The target is armadillo repeat-containing protein 8, represented here by a sequence that may cover just one domain. The binding site lies near the N-terminus of that sequence, on a mostly helical surface with a nonpolar middle and polar edges.

Target sequence: MSLQVLNLLVNALTHDEANVRTAACICLKTVSRSIKNLSAGYFMNERIVIPLVRLLSDLCTSVQVAALGAISNIVVDFTPNKSTIIQCGGIKELVHLTKSMDSSLRLNAVWSLRNMIFLADKMCKEAIFMELTASSVATLICDPEPSCRIL

The starting design is a 94-residue minibinder: MEEILRIDFENGKVTYENPPSEDFLYSVDFESIQLFAQLMADENPDSIFASAVIIEKALEKSPLSEVDKFVFIGKDGKEYEYTREELKELAKEQ

Predicted complex (target, then binder):
């Protein structure tokens, strides 16, 4: 029964029209509690998480923002989805979006990382901090500001 | 008679008005829309439009592809009416 709804939403995540992909993300965000319960077995979490992470590099900014909203809800207090985010390279995508020129992308990417960290195990926290540290070192090395030279 | 799908997010209920036959009320596609509406009602949907787009796309390749109009009742008790063509046009907007 609920698998029918999951299949409906997952299929919409790869639709050709951006507004359909956006709608799928919004609906997944809304039903995230129910989706966590369904996705706990039989590779179902990969069917949701992998397409959502792919949408973080979507050509349409509205799709990217909606995908971040869905990701932030499906990972909070749910280790299986956090693990899948790590495995498919989702942390790198999230950290990249925290550097976006678009303020909505930055805010939502930070919120998603916060929810990834919340109640995360040591491995998940280390994966996130390693990626954040790599990004910060690259920024510091390239920063032209005189104040950075003192530090 | 105009075939109308009524999706009530206040009560989690779906009604199919003027179906071609009662068999349509027992279809897998109608059951899927009923389950979707129940889940969205339980979680209190933020966007009627997002739900409308998803339902219309779910029905495009189904026996219910002849539904003419969708009427949504939000948690605010207000009706939001879309023709199938209106939803297709709105789905293409950026």
């Amino acid at each position: 029964m609920s698998l029918q709804v999951l299949n409906l939403l997952v299929n919409a995540l790869t639709h050709d029209e951006a507004n359909v992909r956006t709608a799928a993300c919004i609906c997944l965000k809304t039903v995230s509690r129910s989706i966590k319960n369904l996705s706990a077995g039989y590779f179902m979490n990969e069917r949701i998480v992998i397409p959502l992470v792919r949408l973080l590099s979507d050509l349409c900014t509205s799709v990217q923002v909606a995908a971040l909203g869905a990701i932030s809800n499906i990972v909070v207090d749910f280790t299986p989805n956090k693990s899948t985010i790590i495995q498919c390279g989702g942390i790198k995508e999230l950290v990249h979006l925290t550097k976006s020129m678009d303020s909505s992308l930055r805010l939502n990417a930070v919120w998603s990382l916060r929810n990834m960290i919340f109640l995360a195990d040591k491995m998940c926290k280390e994966a996130i901090f390693m990626e954040l540290t790599a990004s910060s070192v690259a920024t510091l090395i390239c920063d032209p500001e005189p104040s950075c030279r003192i530090l | 008679m105009e075939e109308i799908l009524r999706i009530d997010f206040e009560n989690g209920k779906v009604t199919y008005e003027n179906p071609p036959s009662e068999d349509f009320l027992y279809s897998v596609d109608f059951e899927s829309i009923q389950l979707f509406a129940q889940l969205m009602a339980d979680e209190n949907p933020d966007s009627i439009f997002a739900s409308a787009v998803i339902i219309e796309k779910a029905l495009e390749k189904s026996p219910l592809s002849e539904v003419d109009k969708f009427v949504f009742i939000g948690k605010d008790g207000k009706e939001y009416e879309y023709t199938r063509e209106e939803l297709k046009e709105l789905a293409k907007e950026q």

All structures here are computed, as is every verdict on whether a swap strengthens, weakens or maintains binding; nothing is measured.

In the starting model, the binder's second helix lays L35, F36, L39 and M40 across target M1, V5, C27, T30, V31 and S34. On the same helix, binder S32 hydrogen-bonds to target Q4, and binder E43 forms a salt bridge with target R33. The third helix sets A50, V53, I54, K57 and A58 against target L8, L9, V20, A23, A24 and I26, while the binder's C-terminal loop reaches target E17 and N19. Each variant is made from the best design so far and compared with it.

L90A is expected to hurt binding badly. Binder L90, in the C-terminal loop, hydrogen-bonds to target N19 through its backbone, and with alanine there the complex cannot be modelled reliably. Alanine has the same backbone groups, so that bond does not directly explain the result. The leucine side chain may help hold the loop in position.

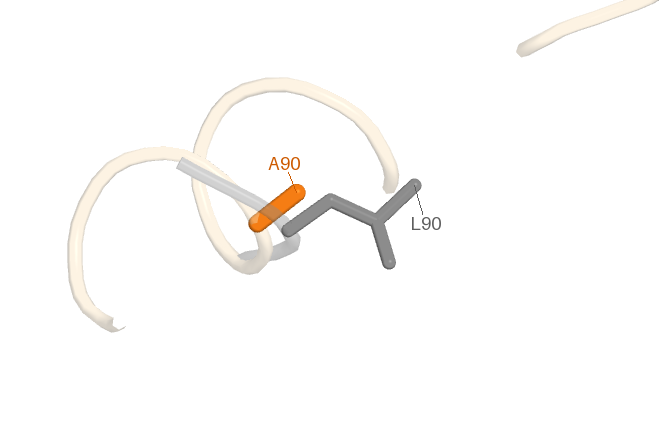
L90A on the earlier design's pose, with no target residue near enough to draw; close-ups show the old side chain in gray, the new one in orange and target residues in blue. Here and below, any dashes link polar atoms that lie close in one sampled model; a bond that most other predictions lack is treated as absent in the text.

S32A is also expected to do serious harm. Binder S32, on the second helix, hydrogen-bonds to target Q4, and the alanine variant has no dependable placement on the target. The swap removes only a hydroxyl group, which suggests that a polar partner for Q4 helps locate this end of the helix.

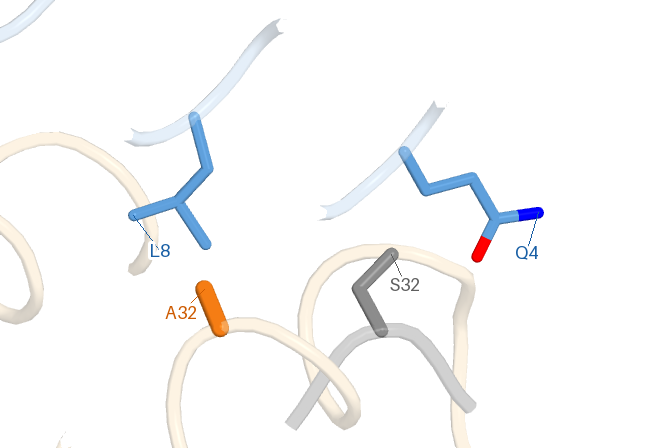
S32A overlaid on the earlier design's pose, with target Q4 and L8.

Y16L is expected to help, and it becomes the best design so far. Position 16 is on the binder's second strand, where neither tyrosine nor leucine keeps up a contact with the target. The differences appear elsewhere: binder L35 meets target V5, binder M40 trades target T30 for V31, and binder S47 hydrogen-bonds to T30. Binder E43 leaves T30, and binder K92 leaves target E17. The benefit is presumably indirect, perhaps from a change in how the binder's own core settles behind its helices.

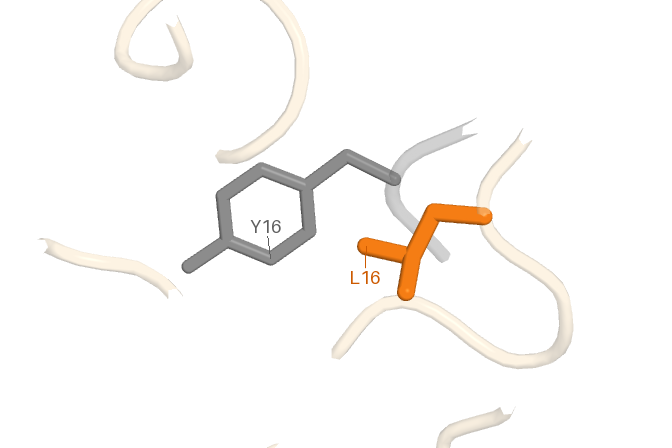
Y16L, with no target residue close enough to show.

With E56R, predicted binding improves. Glutamate at this position on the third helix has no lasting target partner, whereas arginine forms a salt bridge with target E17. Replacing a negative charge with a long, positive side chain beside an acidic loop is a plausible source of the gain. The second helix adjusts too: binder F36 gains target C27 and binder E43 gains T30 and V31, while binder L35 and L39 lose V5 and binder M40 loses C27. The best design so far now carries Y16L/E56R.

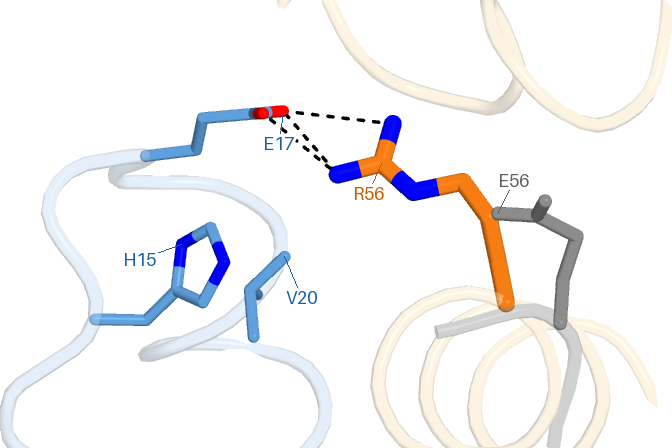
E56R alongside target H15, E17 and V20.

R56W is expected to hurt severely. Tryptophan cannot reproduce the arginine's salt bridge to target E17, and no trustworthy complex emerges. The earlier glutamate also lacked that bridge yet allowed a bound pose, so the large, rigid ring may be an additional problem at this polar edge. Arginine stays.

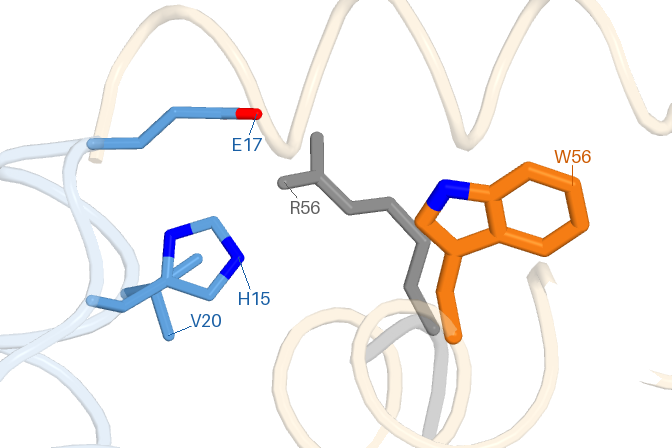
R56W placed on the earlier design's pose, near target H15, E17 and V20.

L39V is expected to make little difference. Binder L39, on the second helix, rests against target M1 and V31. Valine keeps both and also touches target V5. This nonpolar patch appears to accept a shorter, branched side chain, but with no clear gain the swap is not carried forward.

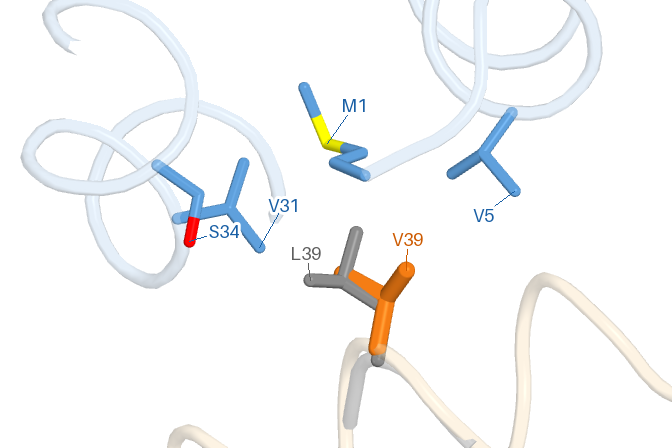
L39V among target M1, V5, V31 and S34.

For E31P, the prediction is a large loss of binding. In the best design so far, binder E31 on the second helix lies against target Q4 and hydrogen-bonds to it. Proline holds no such contact, and the binder moves, with its F36 leaving target L8 and its L39 leaving M1 and V31. Proline has no polar side-chain group to offer Q4 and also restricts the backbone, so either property could contribute.

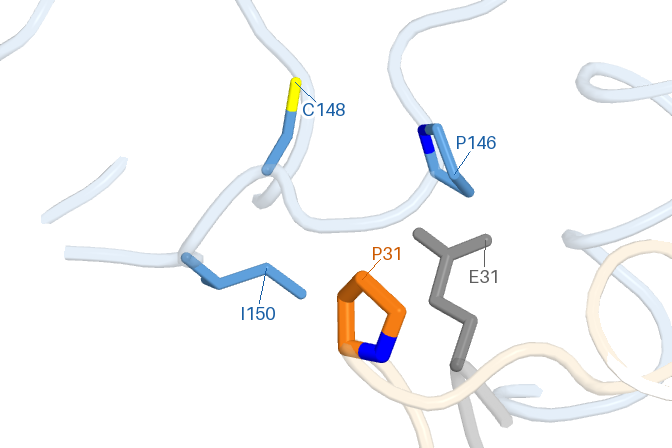
E31P with the old binder overlaid on the new pose, showing target P146, C148 and I150.

I48V is expected to hurt. Although position 48 is on the third helix, neither isoleucine nor valine consistently touches the target. Binder M40 gains target C27, but binder F36 loses L8, binder K92 loses E17, and a hydrogen bond from binder E60 to target H15 disappears. No direct contact accounts for the decline; the missing methyl group may loosen the packing that supports the binding helices.

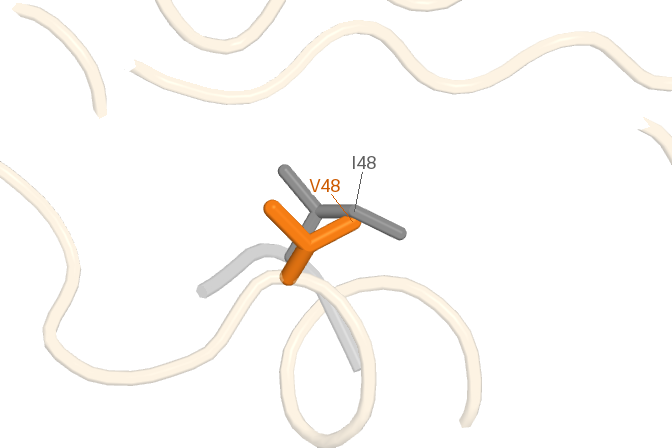
I48V, which has no target residue within drawing distance.

I54V likewise weakens predicted binding. Binder I54 projects from the third helix into a hydrophobic patch formed by target L8, L9, A23 and A24. Valine retains L8, L9 and A23 but no longer reaches A24, and binder K92 again parts from target E17. The likely reading is that isoleucine fills this space and the shorter side chain leaves a gap.

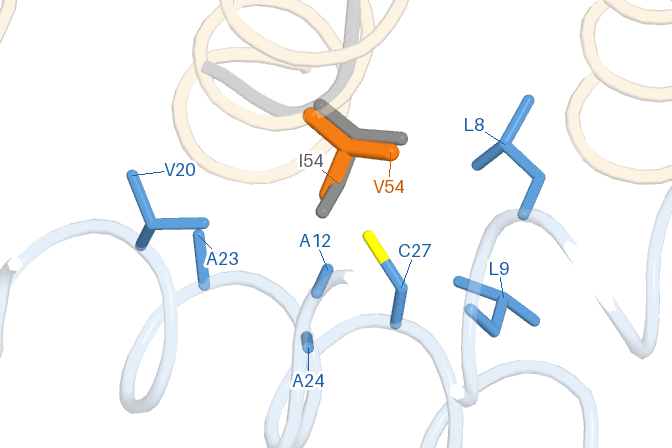
I54V surrounded by target L8, L9, A12, V20, A23, A24 and C27.

A58Y is expected to be very damaging. Binder A58, one helical turn beyond I54, sits against target L8, and the tyrosine variant yields no credible binding arrangement. Where a methyl group already touches the target, an aromatic ring probably has too little room and holds the helices apart.

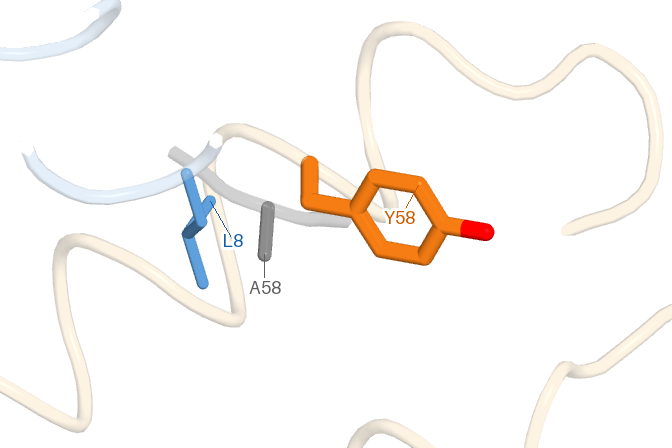
A58Y superimposed on the earlier design's pose, next to target L8.

K57R is expected to hurt a great deal. Binder K57, on the third helix, lies along target A12, H15 and V20. With arginine the binder is displaced, and the residue instead forms a salt bridge with target E126, outside the original site. Binder F36, E43 and K92 lose target L8, T30 and E17, respectively. Positive charge alone is evidently not enough here. Lysine's slim chain may fit this surface better than arginine's broad, flat tip.

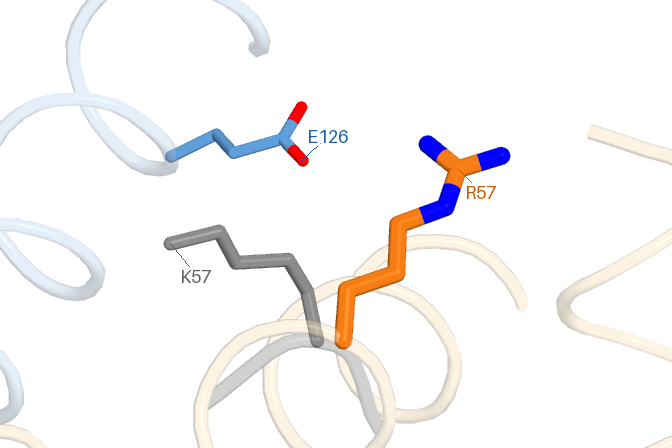
K57R with the old binder superimposed on the new pose, showing target E126.

R56K brings a steep drop in predicted binding. Where arginine forms a salt bridge with target E17, lysine only grazes it. The binder also changes position, with its F36 losing target L8 and its K92 losing E17. Arginine's longer reach and ability to donate several hydrogen bonds may suit this partner better. That is a partial explanation at most, since the starting design docks without the bridge.

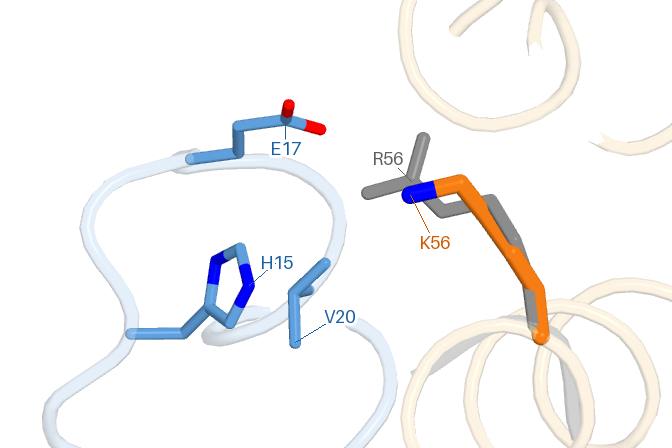
R56K beside target H15, E17 and V20.

L39A is expected to leave binding about where it is. Alanine gives up the leucine's contacts with target M1 and V31 and touches V5 instead. Binder E60 loses its hydrogen bond to target H15, and binder K92 loses E17, with no clear overall cost. Together with the valine result, this suggests that side-chain size matters little at position 39, despite its place in the interface. Leucine is retained.

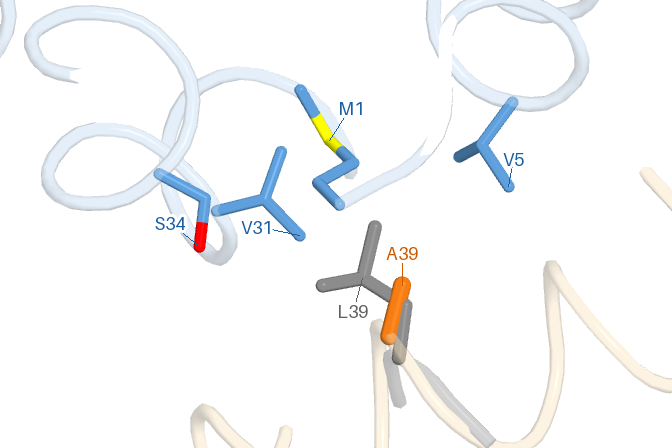
L39A with target M1, V5, V31 and S34.

A50I is expected to hurt heavily. Binder A50, on the third helix, nestles against target A23 and I26. The isoleucine variant docks in a different way altogether, with the new side chain just brushing target K122. The original site seems to require a close approach here, which a larger, branched residue would obstruct even though it is nonpolar.

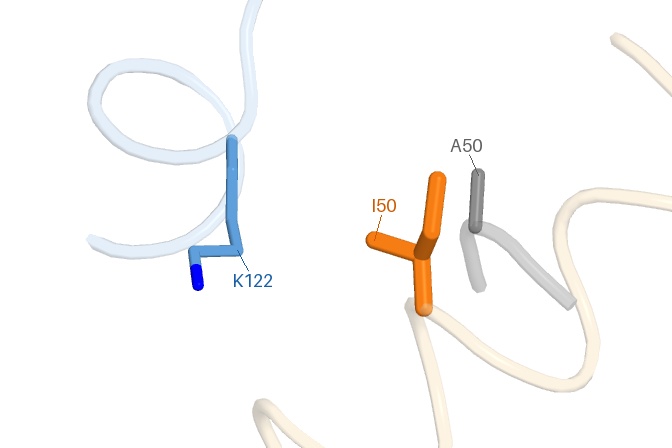
A50I with the old binder placed on the new pose, near target K122.

With E31Y, binding is again expected to suffer greatly. The swap removes the glutamate that touches and hydrogen-bonds to target Q4, and the prediction settles on no reliable complex. Tyrosine does not restrict the backbone as proline does, so the two results together point to the glutamate side chain itself. Its flexibility and hydrogen-bond-accepting tip may suit Q4 in a way neither ring does.

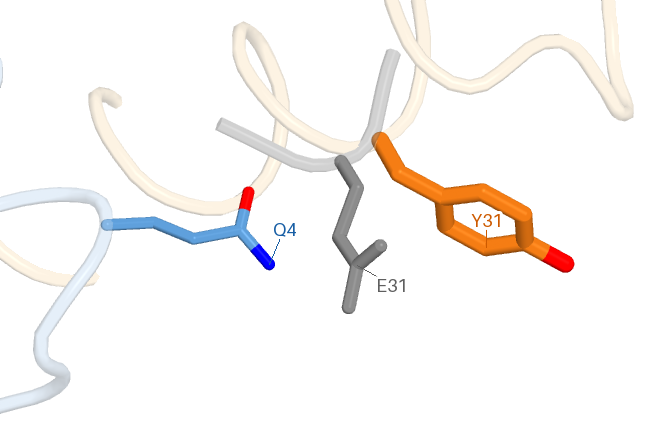
E31Y set on the earlier design's pose, beside target Q4.

A91M is expected neither to help nor to hurt appreciably. Binder A91, in the C-terminal loop, touches target N19 and hydrogen-bonds to it through the backbone. Methionine contacts target V20 instead, while neighboring binder L90 takes up a backbone hydrogen bond to N19. Binder F36 loses target L8, and the salt bridge from binder R56 to target E17 is lost. The loop's new contacts may offset those losses, but there is no net gain and alanine stays.

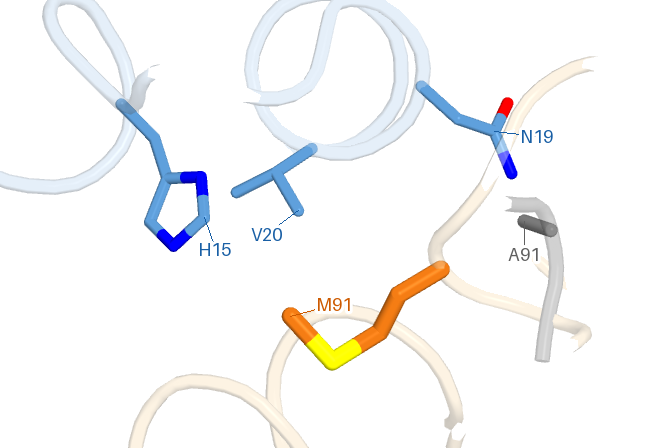
A91M near target H15, N19 and V20.

K57E is expected to hurt sharply. Glutamate keeps the lysine's contacts with target H15 and V20 and adds a hydrogen bond to H15, but it loses A12 and brings a negative charge close to target E17. Binder E60 no longer hydrogen-bonds to H15, and binder K92 leaves E17. Repulsion and reduced packing probably outweigh the new bond. Given the arginine result, position 57 appears to need lysine's shape as well as a compatible charge.

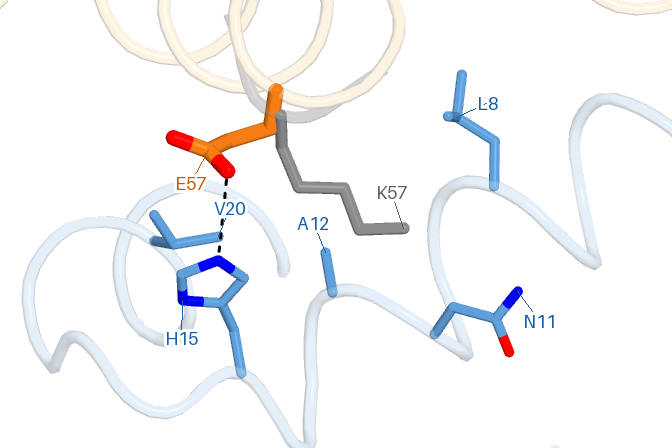
K57E among target L8, N11, A12, H15 and V20.

The best design overall is Y16L/E56R, which is predicted to bind better than the starting design and has a confidently modelled interface.

Final sequence: MEEILRIDFENGKVTLENPPSEDFLYSVDFESIQLFAQLMADENPDSIFASAVIIRKALEKSPLSEVDKFVFIGKDGKEYEYTREELKELAKEQ

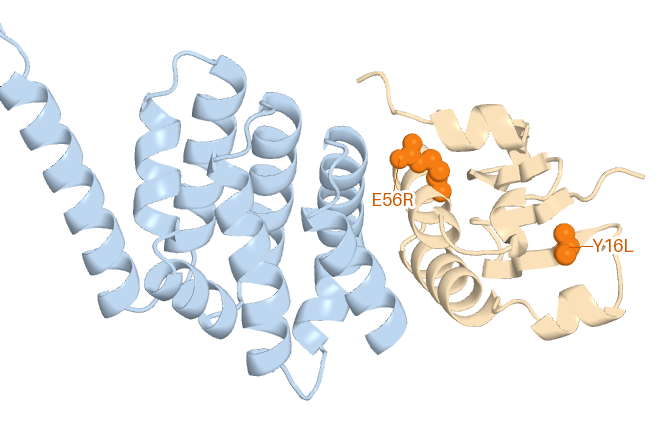
The whole final complex, with the target in pale blue, the binder in pale orange and the side chains that differ from the start as orange spheres.

The predictions favor a binder that fits closely over the target's nonpolar helical face. On the binder's third helix, that means isoleucine at 54 to fill the patch around target L8, L9, A23 and A24, flanked by small alanines at 50 and 58. Extra bulk at either alanine is strongly disfavored, and shortening I54 also costs. Binder F36 and V53 cover more of this face and binder E43 pairs with target R33, although no swap tests them. Binder positions 39 and 91 tolerate the alternatives tried.

At the polar edges, the predictions favor particular side chains: arginine at 56 to reach target E17, lysine at 57 to lie along target A12, H15 and V20, and glutamate at 31 to meet target Q4, with serine kept at 32. They argue against exchanging lysine and arginine at 56 or 57, tryptophan at 56, glutamate at 57, and proline or tyrosine at 31. They also favor leucine at 16, isoleucine at 48 and leucine at 90, side chains that probably act by supporting the binding helices and the loop that meets target N19.